Client: The target is an acyl carrier protein from Actinomycetes, and the binder is a nanobody. Where do they meet?

Target sequence: MSRNEGNGDFDVNEEELRRSIASGDLEERKRLLQETIRTHAAALLSLSSIDEDSNFLELGLNSLSAIELTKNLMKITDMEIPLVTIVDHPTPAQLASHLAEEYDRASEGVTQ

Starting nanobody: EVQLVESGGGLVQAGGSLRLSCVASGITISNDYMAWYRQPPGNERDWVATIFEKYTLYADSVKGRFTVSRDNAKNTLYLQMNSLEPEDTATYYCWDADNKIWGQGTLVTVSS

The two are predicted to dock like this:
Amino acid sequence: MSRNEGNGDFDVNEEELRRSIASGDLEERKRLLQETIRTHAAALLSLSSIDEDSNFLELGLNSLSAIELTKNLMKITDMEIPLVTIVDHPTPAQLASHLAEEYDRASEGVTQ
Amino acid sequence: EVQLVESGGGLVQAGGSLRLSCVASGITISNDYMAWYRQPPGNERDWVATIFEKYTLYADSVKGRFTVSRDNAKNTLYLQMNSLEPEDTATYYCWDADNKIWGQGTLVTVSS
């Protein structure tokens, strides 16, 4: 079944972001993911903004907020994002680079 | 002088609609990272929606009901609020992250 049958799982107003992440090259994917991560992490930390090199774990992102961050990113990317990914890449720039590279591998259909 | 000025707040019954405006002067906002925040009475300021370039993101509590948009010719950011609920009662603020400025806020009161 299509993922659109999950009523309320997809916001039509965010569809352009999903499409641009899917169709962009690696650098565009990194840029869009970085802005998305910055937006959600700042909101979860109750800040108006965070820098791309700010460590959101040091800024106080807790386990529940980290899970919420992964849920938001999975909606945009359709990727599985385990919590350990947040812990291993705790800045917007690091996490965006990692996810963009993972997206690129998955989209190329590169399997053994 | 650089300013963001919100307007359009007021008293509305639950289920109603309002459109907030944020007019910028002294800067051009056409591609800025901008957001709406709201501060419910006695509570902290919460993120509502963000626009950057053609992309929009929303807090889960407002998805499907609120729409952020921008009119570059009028140098104005909008928030269309539909299906308003009493918990939407707050002072709504416009934020420009690129210029690091807040507007003065506009009060929205939703009565049951």
């Amino acid at each position: 079944m299509s993922r659109n049958e999950g009523n309320g799982d997809f916001d039509v107003n965010e569809e352009e972001l999903r499409r641009s992440i899917a169709s962009g090259d690696l650098e565009e994917r990194k840029r869009l993911l970085q802005e998305t991560i910055r937006t959600h992490a700042a909101a979860l930390l109750s800040l108006s903004s965070i820098d791309e090199d700010s460590n959101f774990l040091e800024l106080g992102l807790n386990s529940l907020s980290a899970i919420e961050l992964t849920k938001n990113l999975m909606k945009i990317t359709d990727m599985e994002i385990p919590l350990v990914t947040i812990v291993d890449h705790p800045t917007p720039a690091q996490l965006a680079s990692h996810l963009a590279e993972e997206y690129d591998r998955a989209s190329e259909g590169v399997t053994q | 002088e650089v300013q963001l000025v919100e307007s359009g707040g007021g008293l509305v019954q639950a289920g109603g609609s309002l459109r907030l405006s944020c007019v910028a002067s002294g800067i051009t906002i056409s591609n800025d990272y901008m957001a709406w925040y709201r501060q419910p009475p006695g509570n902290e300021r919460d993120w509502v929606a963000t626009i950057f370039e053609k992309y929009t993101l929303y807090a889960d509590s407002v998805k499907g009901r609120f729409t952020v948009s921008r009119d570059n010719a009028k140098n104005t950011l909008y928030l269309q609020m539909n299906s308003l609920e009493p918990e939407d009662t707050a002072t709504y603020y416009c934020w420009d992250a690129d210029n690091k400025i807040w507007g003065q806020g506009t009060l929205v009161t939703v009565s049951s």

Consultant: On a mostly helical surface, including target residues N13 to S20 and R31 to A43, plus the loop around S48. The nanobody leans heavily on CDR2, helped by its other loops and framework. Numbering is sequential along each chain, with no antibody scheme. Every structure and binding effect we discuss is computed rather than measured. Each mutant is built from and compared with the best design so far, the reference.

Client: I'd welcome your opinion on whether T50V with L57I pushes the binder's affinity up or down.

Consultant: Far down, in the prediction. Both CDR2 residues rest against target T39, and binder L57 also reaches target E14, L17 and T36. The mutant has no reliable docked position. Removing a hydroxyl or moving a branch point may spoil a close fit, but the two effects can't be separated.

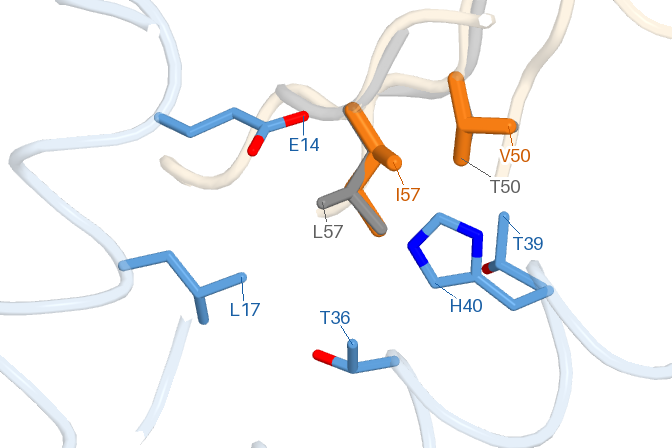
T50V and L57I overlaid on the reference pose, with old side chains gray, new ones orange, and target E14, L17, T36, T39 and H40 blue. Dashes in these pictures mark polar contacts in a single prediction; the text goes by what most predictions agree on, which may be fewer bonds.

Client: Would you classify binding after F52L as increased, decreased or unchanged?

Consultant: Predicted binding is greatly decreased. This CDR2 ring lies against target E35, and with leucine the binder's placement becomes uncertain. I infer that the broad, flat ring covers the glutamate's carbon chain in a way leucine cannot.

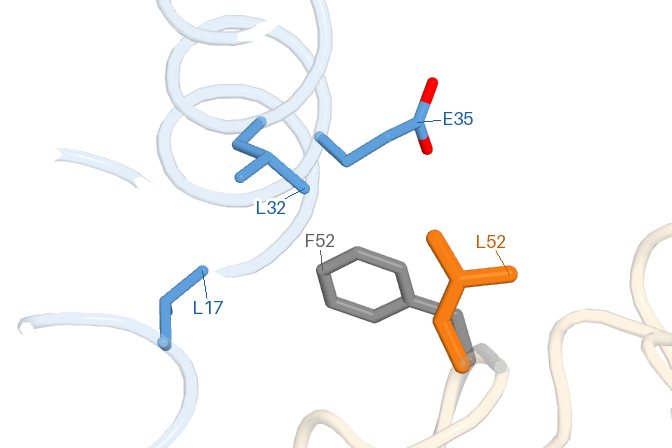
F52L overlaid near target L17, L32 and E35.

Client: Is T56G with L57P tolerated without loss of affinity?

Consultant: No, much of the predicted affinity is lost. Binder T56 hydrogen-bonds to the backbone of target N13, while its neighbor L57 lies against the helices. No dependable pose remains. Glycine adds flexibility and proline restricts the backbone, so either could distort CDR2.

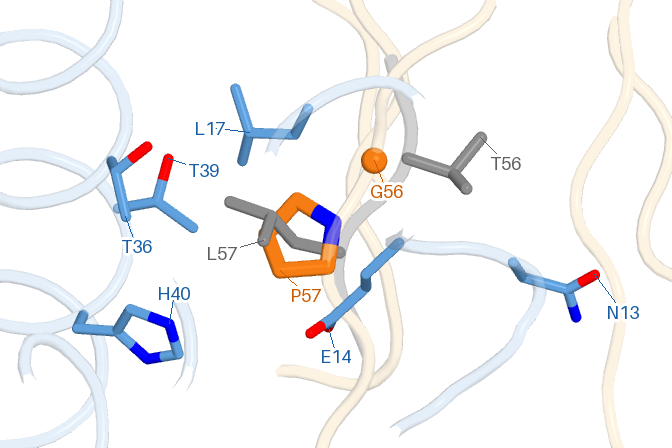
T56G and L57P overlaid near target N13, E14, L17, T36 and T39.

Client: Is Y33N with E53G likely to harm binding?

Consultant: No, it is predicted to be about neutral, and the reference stays. In CDR1, position 33 trades a hydrogen bond to target T39 for one to E35. In CDR2, glycine gives up the salt bridge to target R31. Binder L57 also loses target L17, and binder Y58 its backbone bond to target E14. The new bond may compensate, or the lost contacts may matter little.

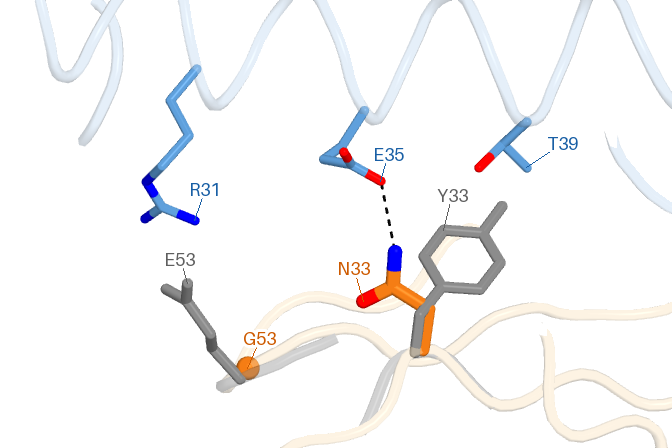
Y33N and E53G beside target R31, E35 and T39.

Client: If we make Y33I, do we lose affinity?

Consultant: Yes, predicted affinity falls sharply. Isoleucine cannot reproduce the tyrosine's hydrogen bond to target T39, and the complex has no convincing arrangement. That alone doesn't establish the missing bond as the cause.

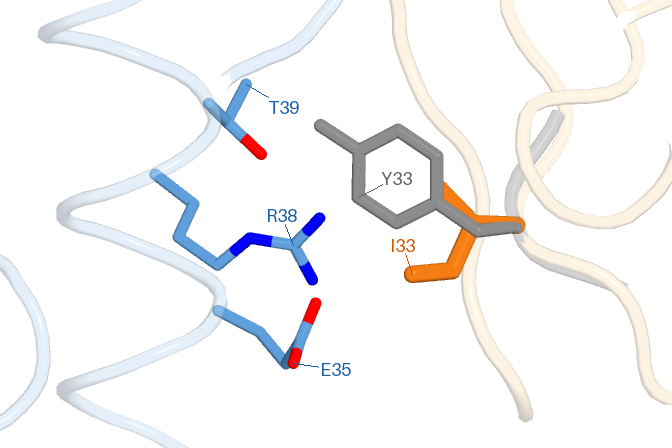
Y33I overlaid near target E35, R38 and T39.

Client: What does Y33V with Y55F do to the strength of the complex?

Consultant: It strengthens the modelled complex, and this mutant becomes the reference. Binder V33 rests on target E35 instead of bonding to T39. In CDR2, F55 keeps the ring against target E16, L17, S20 and L32, without the hydrogen bond to S20.

Framework Y37 gains packing against target S48, while binder L57, Y58 and D60 lose their links to target L17, E14 and K75, respectively. Neither mutation can take sole credit, but position 33 evidently can do without its hydrogen bond.

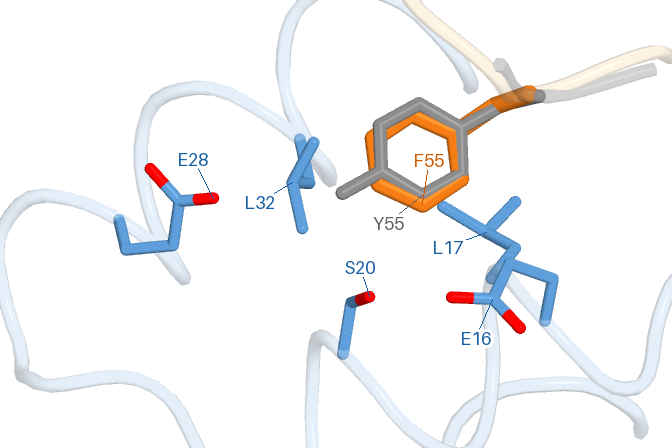
Y55F beside target E16, L17, S20, E28 and L32.

Client: In your opinion, does F55D push affinity up or down?

Consultant: Steeply down, as computed. The ring that covers target L17 and L32 is gone, and no trustworthy pose emerges. Aspartate probably suits this spot poorly, bringing negative charge beside both leucines and the target's acidic E16.

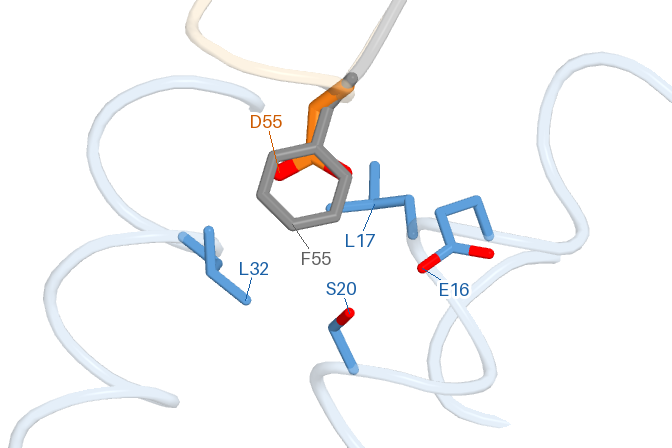
F55D overlaid near target E16, L17, S20 and L32.

Client: How would you classify the effect of V33A with K54M on binding?

Consultant: As a large predicted decrease. Alanine offers target E35 less surface than valine does, and methionine cannot keep the salt bridge from CDR2's K54 to target E16. Either loss could explain why the binder has no clear placement.

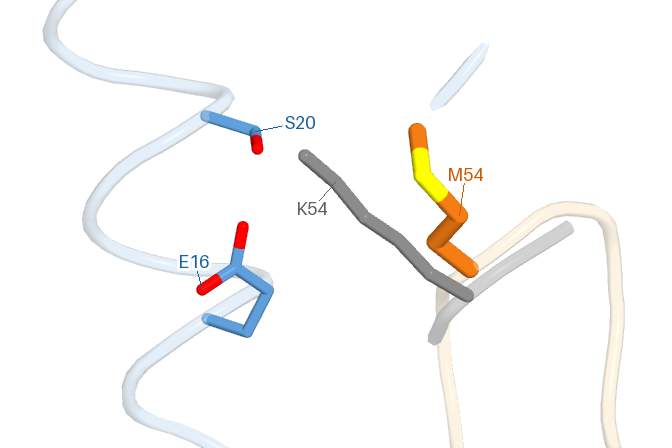
K54M overlaid near target E16 and S20.

Client: Is Y58F tolerated without loss of affinity?

Consultant: Yes, with predicted affinity about unchanged, though it isn't carried forward. The CDR2 tyrosine leans on target N13, whereas phenylalanine only grazes target E14. The hydroxyl seems to contribute little.

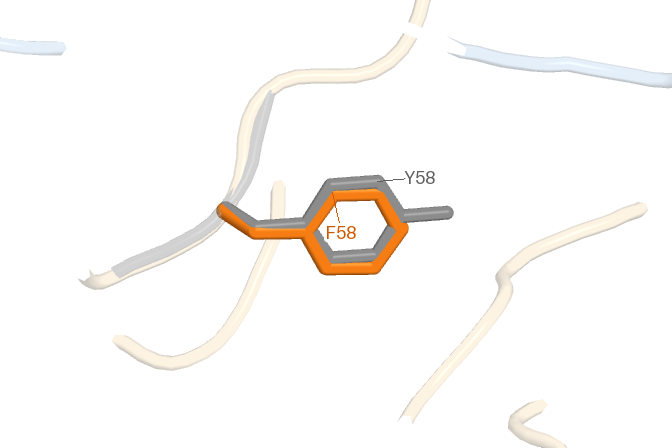
Y58F with the reference overlaid on the mutant's pose, and no target residue near enough to draw.

Client: Do we lose affinity with V33I?

Consultant: Yes, a great deal by prediction. Valine fits against target E35, yet one extra carbon leaves the docking unresolved. Isoleucine now fares badly in two backgrounds. Since the larger tyrosine is accommodated, shape may matter more than volume, though the contacts don't settle it.

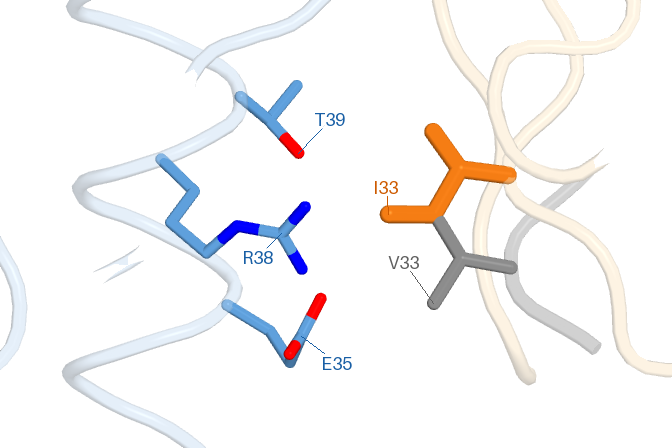
V33I beside target E35, R38 and T39.

Client: What do F55W and L57Y together do to the complex?

Consultant: They weaken it greatly in the model. In the reference, F55 covers the patch around target L17 and L32, and L57 meets target T36 and T39. The mutant can't be placed reliably. Larger rings may crowd these neighboring sites, although either mutation could be responsible.

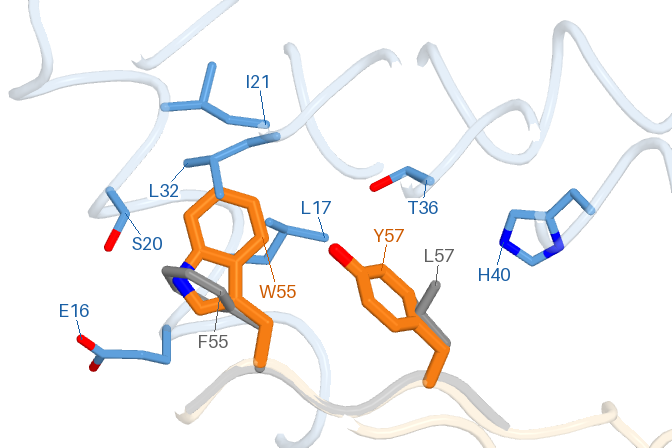
F55W and L57Y overlaid near target L17, S20, L32, T36 and H40.

Client: Which way do you expect F52V with K54Y to push affinity?

Consultant: Down, by a wide predicted margin. Valine removes the ring from target E35, and tyrosine removes the positive charge paired with target E16. No credible pose replaces those contacts. Given F52L, losing the ring might be enough.

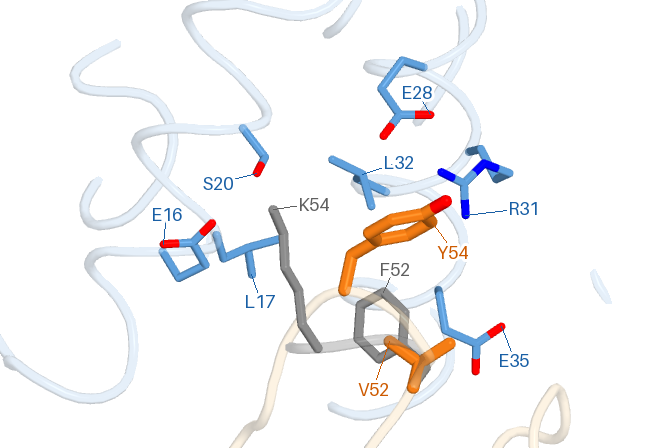
F52V and K54Y overlaid near target E16, S20, L32 and E35.

Client: Is binding increased, decreased or unchanged by A97D?

Consultant: Increased, according to the prediction, so this is the new reference. The CDR3 alanine has no consistent contact, while aspartate forms a salt bridge with target R38 and a hydrogen bond to target S49. Binder K100 also gains a bond to S49, though it sits near the like charge of R38. This mutation comes alone, so it earns the credit, probably by giving those polar target residues a complementary partner.

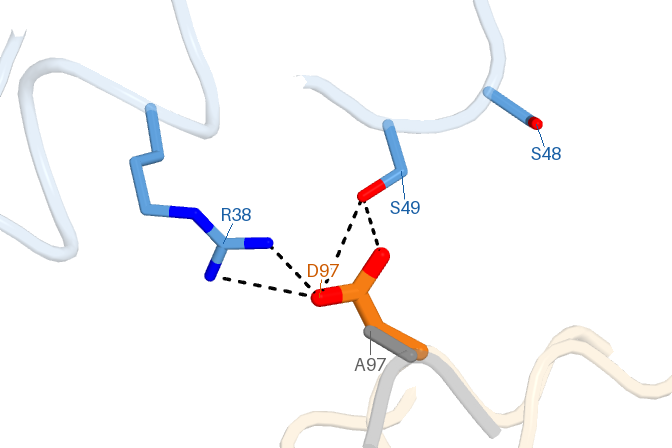
A97D beside target R38, S48 and S49.

Client: Is F52D with F55V likely to be harmful to binding?

Consultant: Yes, it is predicted to be very harmful. Both CDR2 rings disappear, along with any well-defined pose. Aspartate would probably repel target E35, and valine may be too short to span the patch from target E16 to L32.

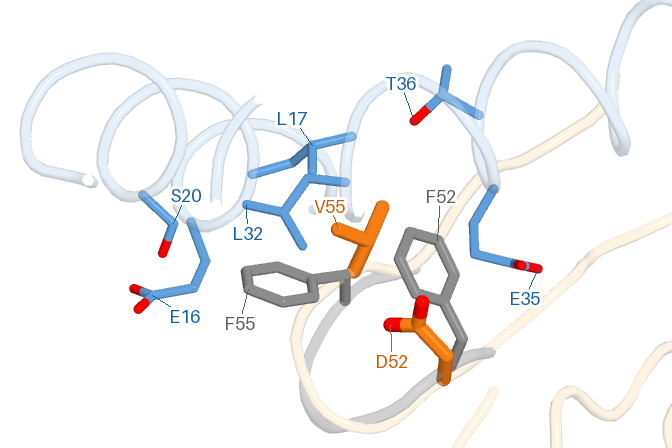
F52D and F55V overlaid near target E16, L17, L32 and E35.

Client: If we make F55Y and Y58S, do we lose affinity?

Consultant: No, we gain predicted affinity, and both mutations enter the reference. Binder Y55 keeps the ring's packing and recovers the hydrogen bond to target S20. Serine at 58 only brushes target N13 and E14, where tyrosine rests against N13. Meanwhile, framework F66 gains a backbone hydrogen bond to target N13, and binder L57 regains target L17. The smaller serine may let the framework settle closer, but its share can't be separated from the restored hydroxyl's.

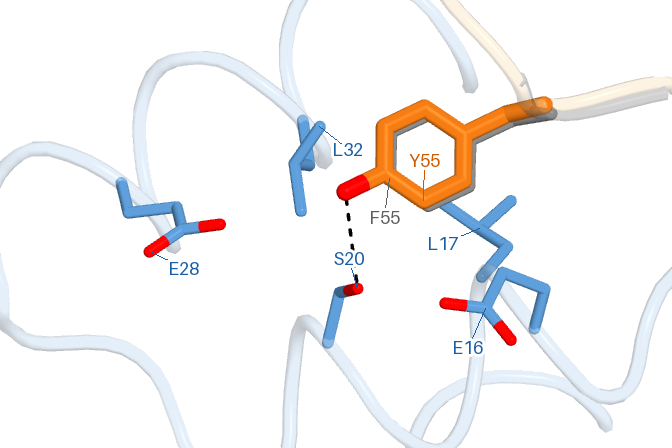
F55Y beside target E16, L17, S20, E28 and L32.

Client: How does V33L with L57F affect the strength of the complex?

Consultant: It is expected to weaken it severely. Binder V33 touches target E35, and binder L57 fits among target E14, L17, T36 and T39. With both enlarged, the binding geometry is uncertain. A shape mismatch is plausible at either position.

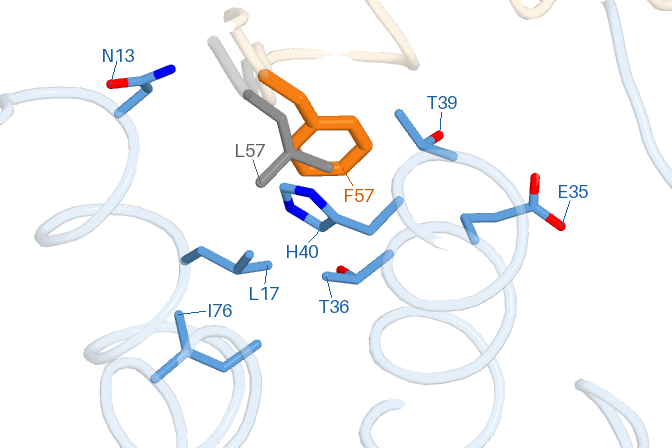
L57F beside target L17, T36, T39 and H40.

Client: What's your view of V33N with F52Y: affinity up or down?

Consultant: Far down, the prediction says. Both original side chains lie against target E35, and the mutant has no reliable fit. Asparagine at 33 is tolerated alongside E53G, which casts suspicion on the added hydroxyl at 52. The backgrounds differ, however, so that remains an inference.

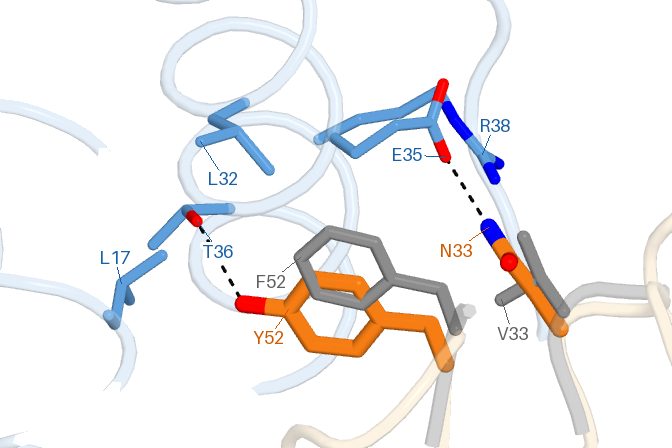
V33N and F52Y beside target L17, L32, E35, T36 and R38.

Client: How do you classify binding with V33R and F52R?

Consultant: Greatly decreased, as modelled. Arginines might seem natural partners for target E35, but replacing the valine and phenylalanine that flank it yields no convincing complex. Opposite charge apparently doesn't make up for the lost nonpolar fit.

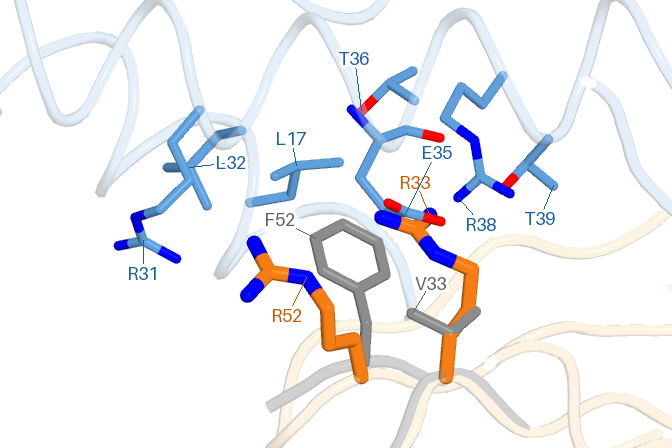
V33R and F52R overlaid near target R31, L32, E35 and R38.

Client: Which design comes out best overall?

Consultant: The one carrying Y33V, Y58S and A97D, with position 55 back to its original tyrosine. It is predicted to bind far better than the start, and its interface is modelled with confidence.

Final nanobody: EVQLVESGGGLVQAGGSLRLSCVASGITISNDVMAWYRQPPGNERDWVATIFEKYTLSADSVKGRFTVSRDNAKNTLYLQMNSLEPEDTATYYCWDDDNKIWGQGTLVTVSS

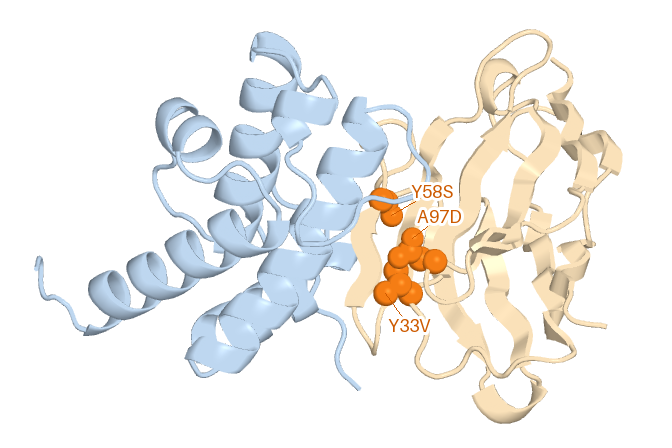
The whole final complex, with the target pale blue, the binder pale orange and the side chains changed from the start as orange spheres.

Client: So what does this target want from a binder?

Consultant: The predictions favor a closely fitted CDR2: phenylalanine at 52 against target E35, tyrosine or phenylalanine at 55 over target L17 and L32, and leucine at 57 against target T36 and T39. Around that core, they favor valine at 33 and aspartate at 97, the latter pairing with target R38 and S49. Position 58 can be small, at least alongside Y55.

The best model also keeps binder K54 paired with target E16, binder W47 on target T39, H40 and A43, and binder Y37, W95 and W102 around target S48, though no mutant isolates their contributions.

The clearest things to avoid are isoleucine at 33, leucine at 52 and aspartate at 55. Every other replacement at 52, and every one at 54 or 57, also fares badly in the predictions, but always with a second mutation, so those warnings are less certain.